# Side-chain swaps at a minibinder interface

The target is a KANL3/Tex30 alpha/beta hydrolase-like domain-containing protein from Photobacterium.

Target sequence: MNILAIPGKMPATEAWLKQIIDNLDWNDQTVTLHKFSAWDNNQEFDIKTEIEHLPNGHYDTLITKSIGTLIALRAQPNITWDRLIFIGVALSLYDDDDRKKLSALTQTTTPTLVIQETSDPFGSFNEINTLLGNSDNVTCIEVAGEHHQYKDTHQIAQIIKNWEQ

Starting binder sequence: MEFESPRGRVVVRELRRDRLVARLPSGRLVKVRFNPRPDYEKHGKAIYRFGNVVLVIDENGKAMVFLEREVSEEELRRALRSIVEIVESI

Predicted complex (target, then binder):
């Protein structure tokens, strides 16, 4: 099985996402933890450029954080997936087209997990749940928080394990 | 001014009524201009208020900080602690 993991804009989110993956039962999987090109060259982060550098193809699972959720939606159809995990949807950064792409997830059969902090400044759990929660394929899980950090990587991993079953 | 945050050390390099320059734990500089009536939507998509300190984030996740009024050192420290947590997690 082939997994793509897209962190957030900041390099600290790579280490954070790796901690979550290390707590999952994905040891027999091919996991690509993507590194944004802006990190290599100390350049300004540009979403269009970073989408061009994504490893195109089909993945059994896509897991993303924050601005990575927006990048994943915009990368379609060059990147496709059988299952989707969004952590900390950065909804306030979405334009109208991005919001349509997000909502369109509810019109598919693709199993989708969204983990959102109660008071995430980029989009509260209630905002996300209102948008996506009335669907058969999208599971919205609330976690405590208000700073977009999602600090408890063990909790996040446990939520994912429970959902995979 | 220098202080510790959960994400590391924050260094304020310049603080005036109309200007703030601070180095975040990631090494990034936040540059701020006071504007009593700023058009935040011209500068970004997401706007967050911490008293008189306003965080604005553009479409690529670039953060800018505005001071709407003069702030005490303590008020600024509290705001920047929250801002660092948010910005370093985008």
């Amino acid at each position: 099985m082939n997994i793509l993991a897209i962190p957030g804009k900041m390099p600290a989110t790579e280490a954070w996402l790796k901690q979550i993956i290390d707590n999952l039962d994905w040891n027999d999987q091919t996991v690509t933890l993507h590194k944004f090109s802006a990190w290599d060259n100390n350049q300004e982060f540009d979403i269009k450029t970073e989408i061009e550098h994504l490893p195109n193809g089909h993945y059994d699972t896509l897991i993303t954080k924050s601005i990575g959720t927006l990048i994943a939606l915009r990368a379609q159809p060059n990147i496709t997936w059988d299952r989707l995990i969004f952590i900390g949807v950065a909804l306030s950064l979405y334009d109208d087209d991005d919001r349509k792409k997000l909502s369109a997830l509810t019109q598919t059969t693709t199993p989708t997990l969204v983990i959102q902090e109660t008071s995430d400044p980029f989009g509260s759990f209630n905002e996300i749940n209102t948008l996506l929660g009335n669907s058969d394929n999208v599971t919205c899980i609330e976690v405590a928080g208000e700073h977009h950090q999602y600090k408890d990587t063990h909790q996040i991993a446990q939520i994912i394990k429970n959902w995979e079953q | 001014m220098e202080f510790e945050s959960p994400r590391g050390r924050v260094v304020v390099r310049e603080l005036r009524r109309d200007r703030l320059v601070a180095r975040l734990p990631s090494g990034r500089l936040v540059k701020v201009r006071f504007n009593p009536r700023p058009d935040y939507e011209k500068h970004g998509k997401a706007i967050y208020r911490f008293g008189n300190v306003v965080l604005v984030i553009d479409e690529n996740g670039k953060a800018m900080v505005f001071l709407e009024r003069e702030v005490s050192e303590e008020e600024l420290r509290r705001a920047l602690r929250s801002i660092v947590e948010i910005v370093e997690s985008i």

All structures and effects on binding are computed predictions, not measurements.

## The binder's helix and C-terminus

The first step takes the starting binder as the template and applies I86S to a helix residue that rests against target P121, F122 and H147. In the prediction, the swap appears to impair binding, and it is dropped. The serine hydrogen-bonds to target Q149 and the H147 backbone, but the binder shifts, and its Y48 and N60 lose their hydrogen bonds to the target. New contacts from binder K45 and A46 apparently cannot make up for the missing nonpolar bulk.

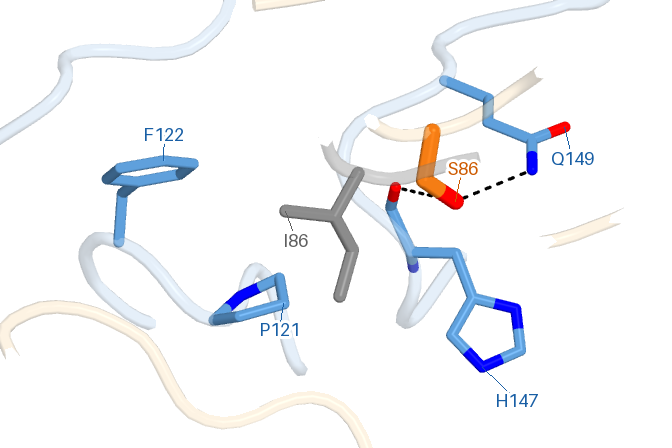
I86S with target P121, F122, H147 and Q149, showing the old side chain in gray, the new one in orange and target residues in blue. Each close-up shows one of several predicted models, with close polar atoms joined by dashes; the description keeps to bonds found in a majority of the models.

E85L replaces the adjacent glutamate, which hydrogen-bonds to target H147 and lies against both H147 and Q149. After this swap, the binder is predicted to bind tighter, and the variant becomes the template. Leucine touches the same residues without the hydrogen bond, while binder S89 loses contact with target Q149. A nonpolar side chain probably covers this surface at a lower cost, since a carboxylate must shed tightly held water.

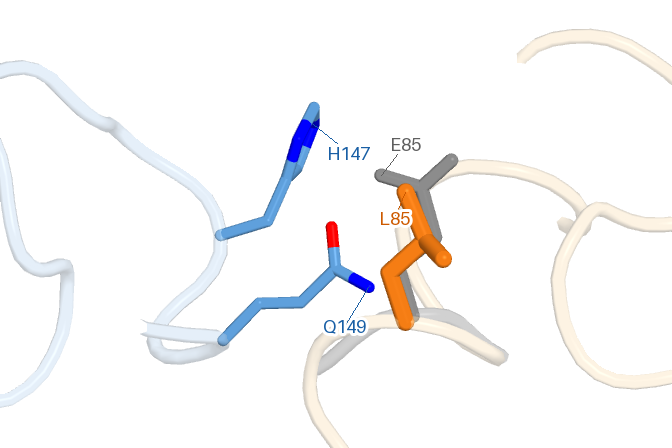
E85L beside target H147 and Q149.

I90Y alters the binder's last residue, whose side chain meets target F122 and whose backbone hydrogen-bonds to target K9, S66 and I67. Predicted binding suffers greatly, so I90 stays. The model cannot place this variant reliably, leaving no new contacts to examine. One possibility is that tyrosine is too large to fit where the backbone makes those bonds.

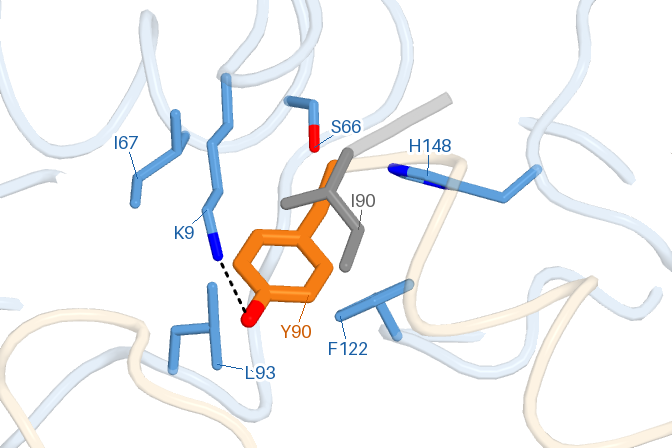
I90Y with target K9, S66, I67, L93, F122 and H148.

E88Q removes the charge from a helix residue that only grazes target M10, A12 and T13. In sum, the computed change is neutral, and the template keeps E88. Glutamine makes the same marginal contact, suggesting that this position is too peripheral for its charge to matter.

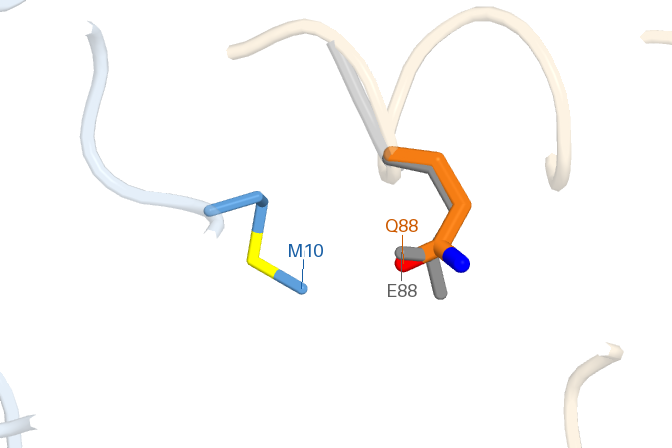
E88Q near target M10.

S82K replaces a helix serine that hydrogen-bonds to target H147. There is reason to expect that the swap makes binding neither stronger nor weaker, and it is not carried forward. Lysine gives up the bond and hardly meets the histidine, so the bond probably contributes little.

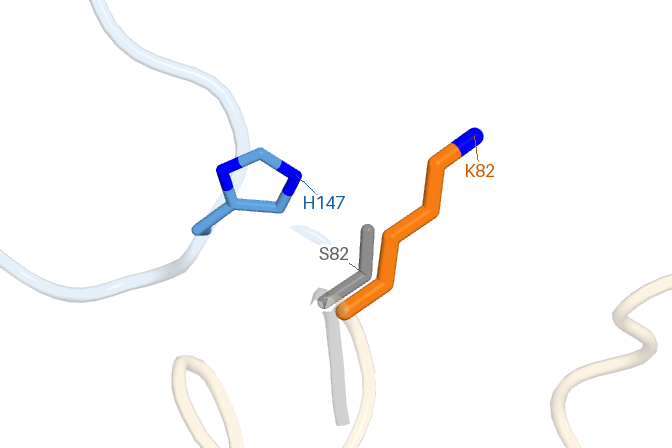
S82K near target H147.

## The strand facing target S92 and P121

The next step, A46R, changes a binder strand residue in faint contact with target S92 and L93. The predicted outcome is a less stable complex, and the template retains alanine. Arginine lies against both residues, but binder K45 loses contact with target L93, and binder Y48 loses its hydrogen bond to the target P121 backbone. The long side chain may win its contacts at the expense of its neighbors.

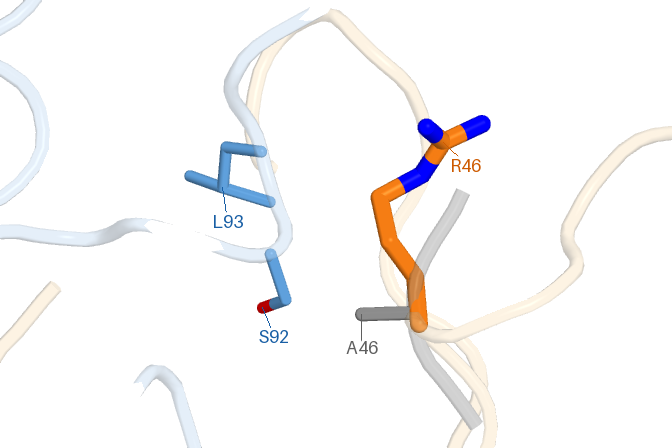
A46R beside target S92 and L93.

On the same strand, Y48R replaces a tyrosine that sits against target P121 and F122 and hydrogen-bonds to S92 and the P121 backbone. The swap appears to improve modelled binding and joins E85L in the template. Arginine still touches target P121 but now hydrogen-bonds to the backbones of S119 and E146. Binder I47 settles onto target P121 and F122, while binder K45 trades target L93 for S92. The gain plausibly reflects arginine's ability to donate hydrogen bonds to several backbone carbonyls, along with the new nonpolar contact beside it.

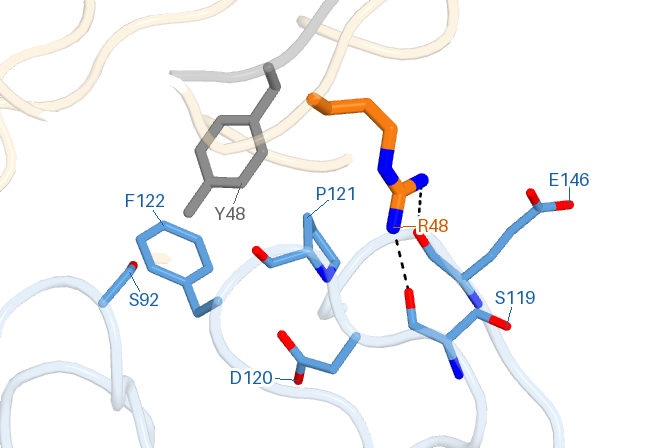
Y48R among target S92, S119, D120, P121, F122 and E146.

## Contacts from the binder's helix and loop

L85N returns to the helix, where leucine covers target H147 and Q149. After this swap, the binder is expected to bind more loosely, so L85 remains. Asparagine touches the same pair, but binder I47 leaves target P121 and F122 as several other contacts rearrange. Although similar to leucine in size, a polar amide is probably less suited to being covered here.

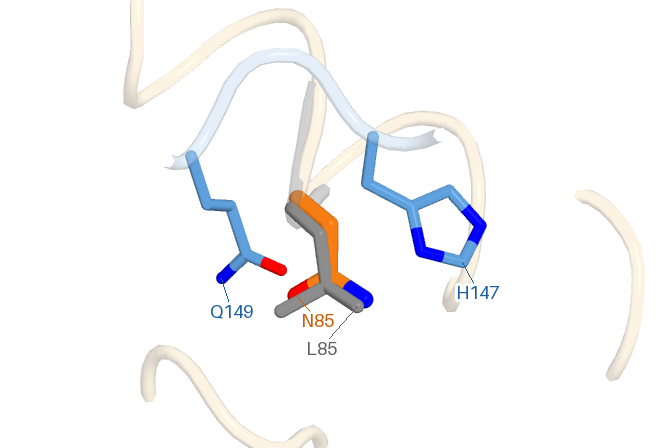
L85N beside target H147 and Q149.

L85E puts the starting glutamate back in place of the leucine against target H147 and Q149. Computed binding suffers, and the template is unchanged. The hydrogen bond to H147 returns, while binder I47 again loses contact with target P121 and F122. Leucine thus outperforms glutamate with either tyrosine or arginine at binder position 48, suggesting that nonpolar contact is worth more here than the bond.

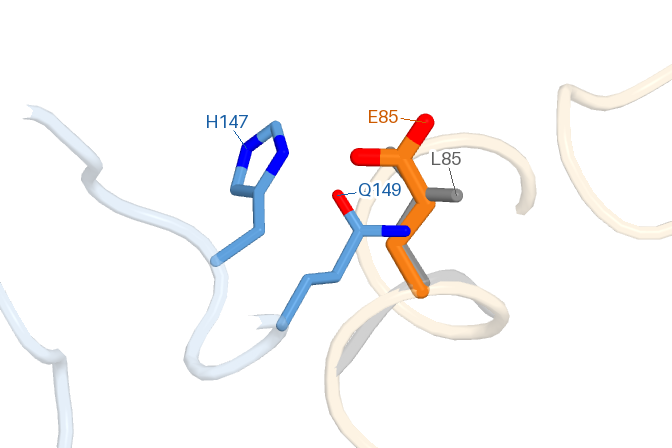
L85E beside target H147 and Q149.

N60Y changes a binder loop asparagine that hydrogen-bonds to the backbone of target I47. This step amounts to a predicted setback, and N60 is retained. With tyrosine, that bond disappears and the residue's backbone bonds to target K9, while binder I57 loses contact with target L93. The compact amide probably fits against the target backbone in a way the bulky ring cannot.

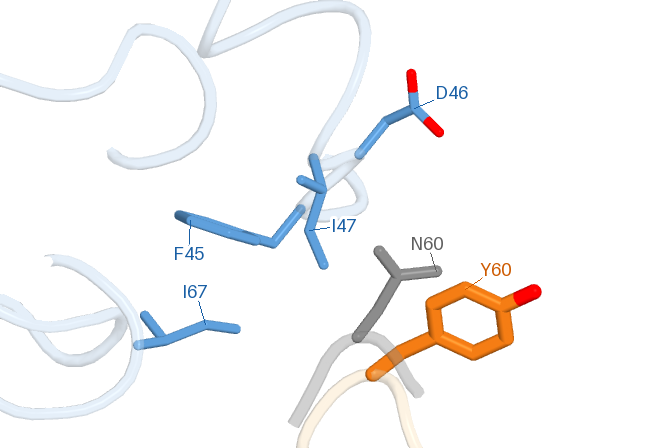
N60Y with target F45, D46, I47 and I67.

I86Q places glutamine at the helix position where isoleucine meets target P121, F122 and H147. There is reason to expect much weaker binding, and the swap is set aside. Glutamine still touches P121 and F122 but loses H147, and binder I47 comes away from the patch. Additional hydrogen bonds from binder R48 and I90 do not compensate. A likely cause is the burial of a polar amide against nonpolar rings.

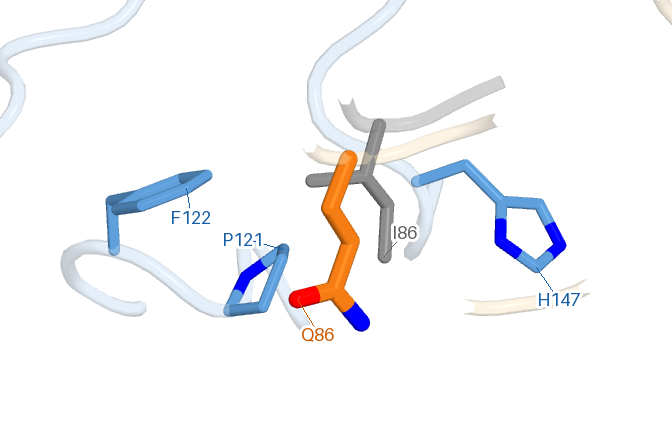
I86Q with target P121, F122 and H147.

## The surfaces around target M10 and H147

R28E reverses the charge of a binder strand residue that leans on target M10. The computed outcome is a more stable complex, and the swap enters the template. Glutamate keeps the M10 contact and forms a salt bridge with target K9, while another bridge appears between binder K62 and target E44. In the starting binder, R28 lies close to the similarly charged K9, so the swap probably turns repulsion into attraction.

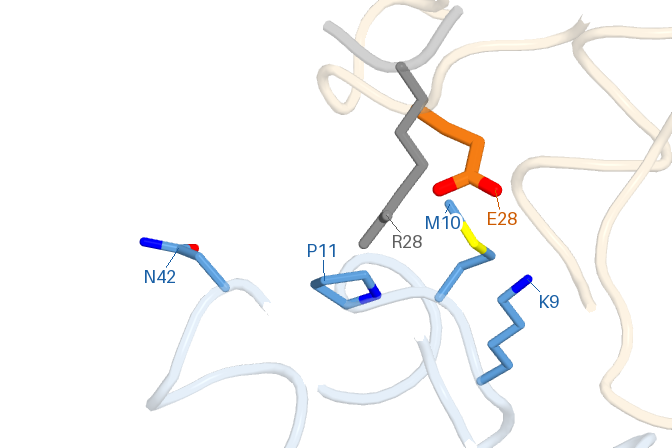
R28E with target K9, M10, P11 and N42.

S82E changes a helix serine that, in the present template, only brushes target H147. The swap appears to have no appreciable effect on predicted binding, and S82 stays. Glutamate rests on the histidine and hydrogen-bonds to it, yet these contacts bring no evident gain. Together with S82K, this points to a tolerant position, perhaps because water competes for such bonds.

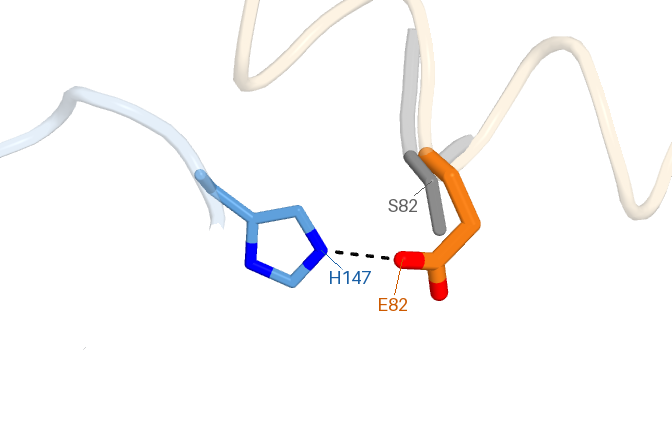
S82E near target H147.

L85S shortens the helix side chain lying across target H147 and Q149. After this swap, the binder is predicted to hold the target more loosely, and the template keeps leucine. Serine touches the same residues and no other contacts change, so the contacts alone do not explain the result. A preference for a sizable nonpolar group would account for serine, asparagine and glutamate alike.

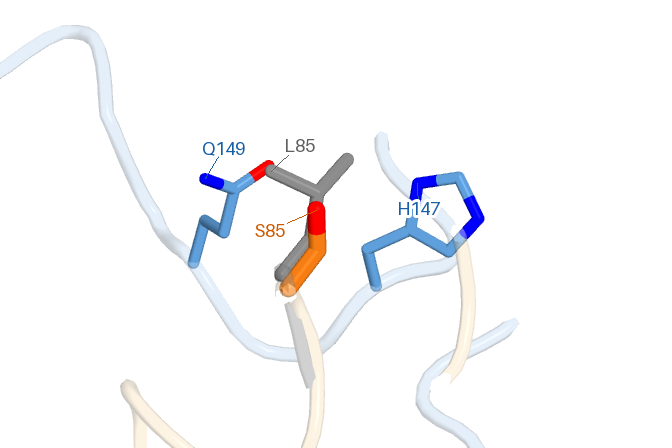
L85S beside target H147 and Q149.

I86T exchanges the isoleucine against target P121, F122 and H147 for another beta-branched residue. Modelled binding suffers, and the swap is not kept. Threonine retains F122 and hydrogen-bonds to the H147 backbone but no longer reaches P121. Binder I47 also leaves the patch, and binder R48 loses its bond to target S119. As with serine and glutamine, a polar group seems a poor substitute for isoleucine's hydrocarbon surface.

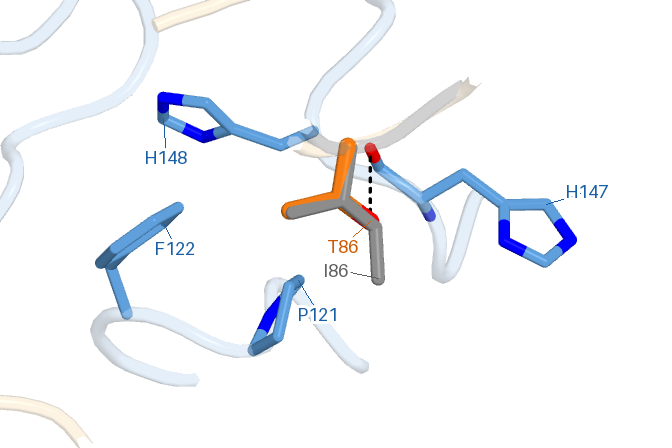
I86T with target P121, F122, H147 and H148.

## The interface as a whole

The best design of the series carries R28E, Y48R and E85L. It is predicted to bind far better than the starting binder, and its interface is modelled with confidence.

Final binder sequence: MEFESPRGRVVVRELRRDRLVARLPSGELVKVRFNPRPDYEKHGKAIRRFGNVVLVIDENGKAMVFLEREVSEEELRRALRSIVLIVESI

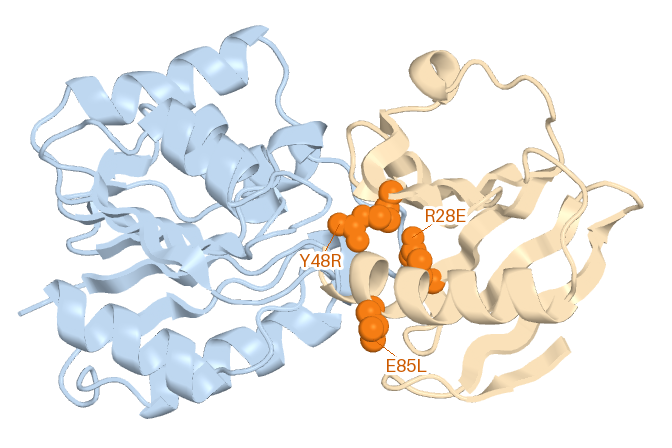
The whole final complex, with the target in pale blue, the binder in pale orange and the side chains changed by R28E, Y48R and E85L as orange spheres.

The predictions favor a nonpolar center over target P121 and F122, formed by binder I47 and I86, with I57 and I90 also touching the phenylalanine. Binder position 86 does best with isoleucine, and position 85 with leucine against target H147 and Q149. Every polar alternative tried at either position fares worse, even when it adds a hydrogen bond.

Around this center, the predictions favor polar groups matched to their partners. Binder position 28 prefers an acidic side chain facing target K9. Position 48 prefers arginine, which bonds to the target backbone and, in the final complex, forms a salt bridge with target E146. Binder N60 bonds to the backbone of target I47, and binder K62 pairs with target E44. Hydrogen bonds involving the backbones of binder G61, S89 and I90 complete the interface.

Binder positions 82 and 88 tolerate the swaps tried. The features the predictions advise against are polar residues at binder positions 85 and 86, a positive charge beside target K9, arginine in place of the small binder A46, and a bulky tyrosine at binder position 60 or, especially, 90.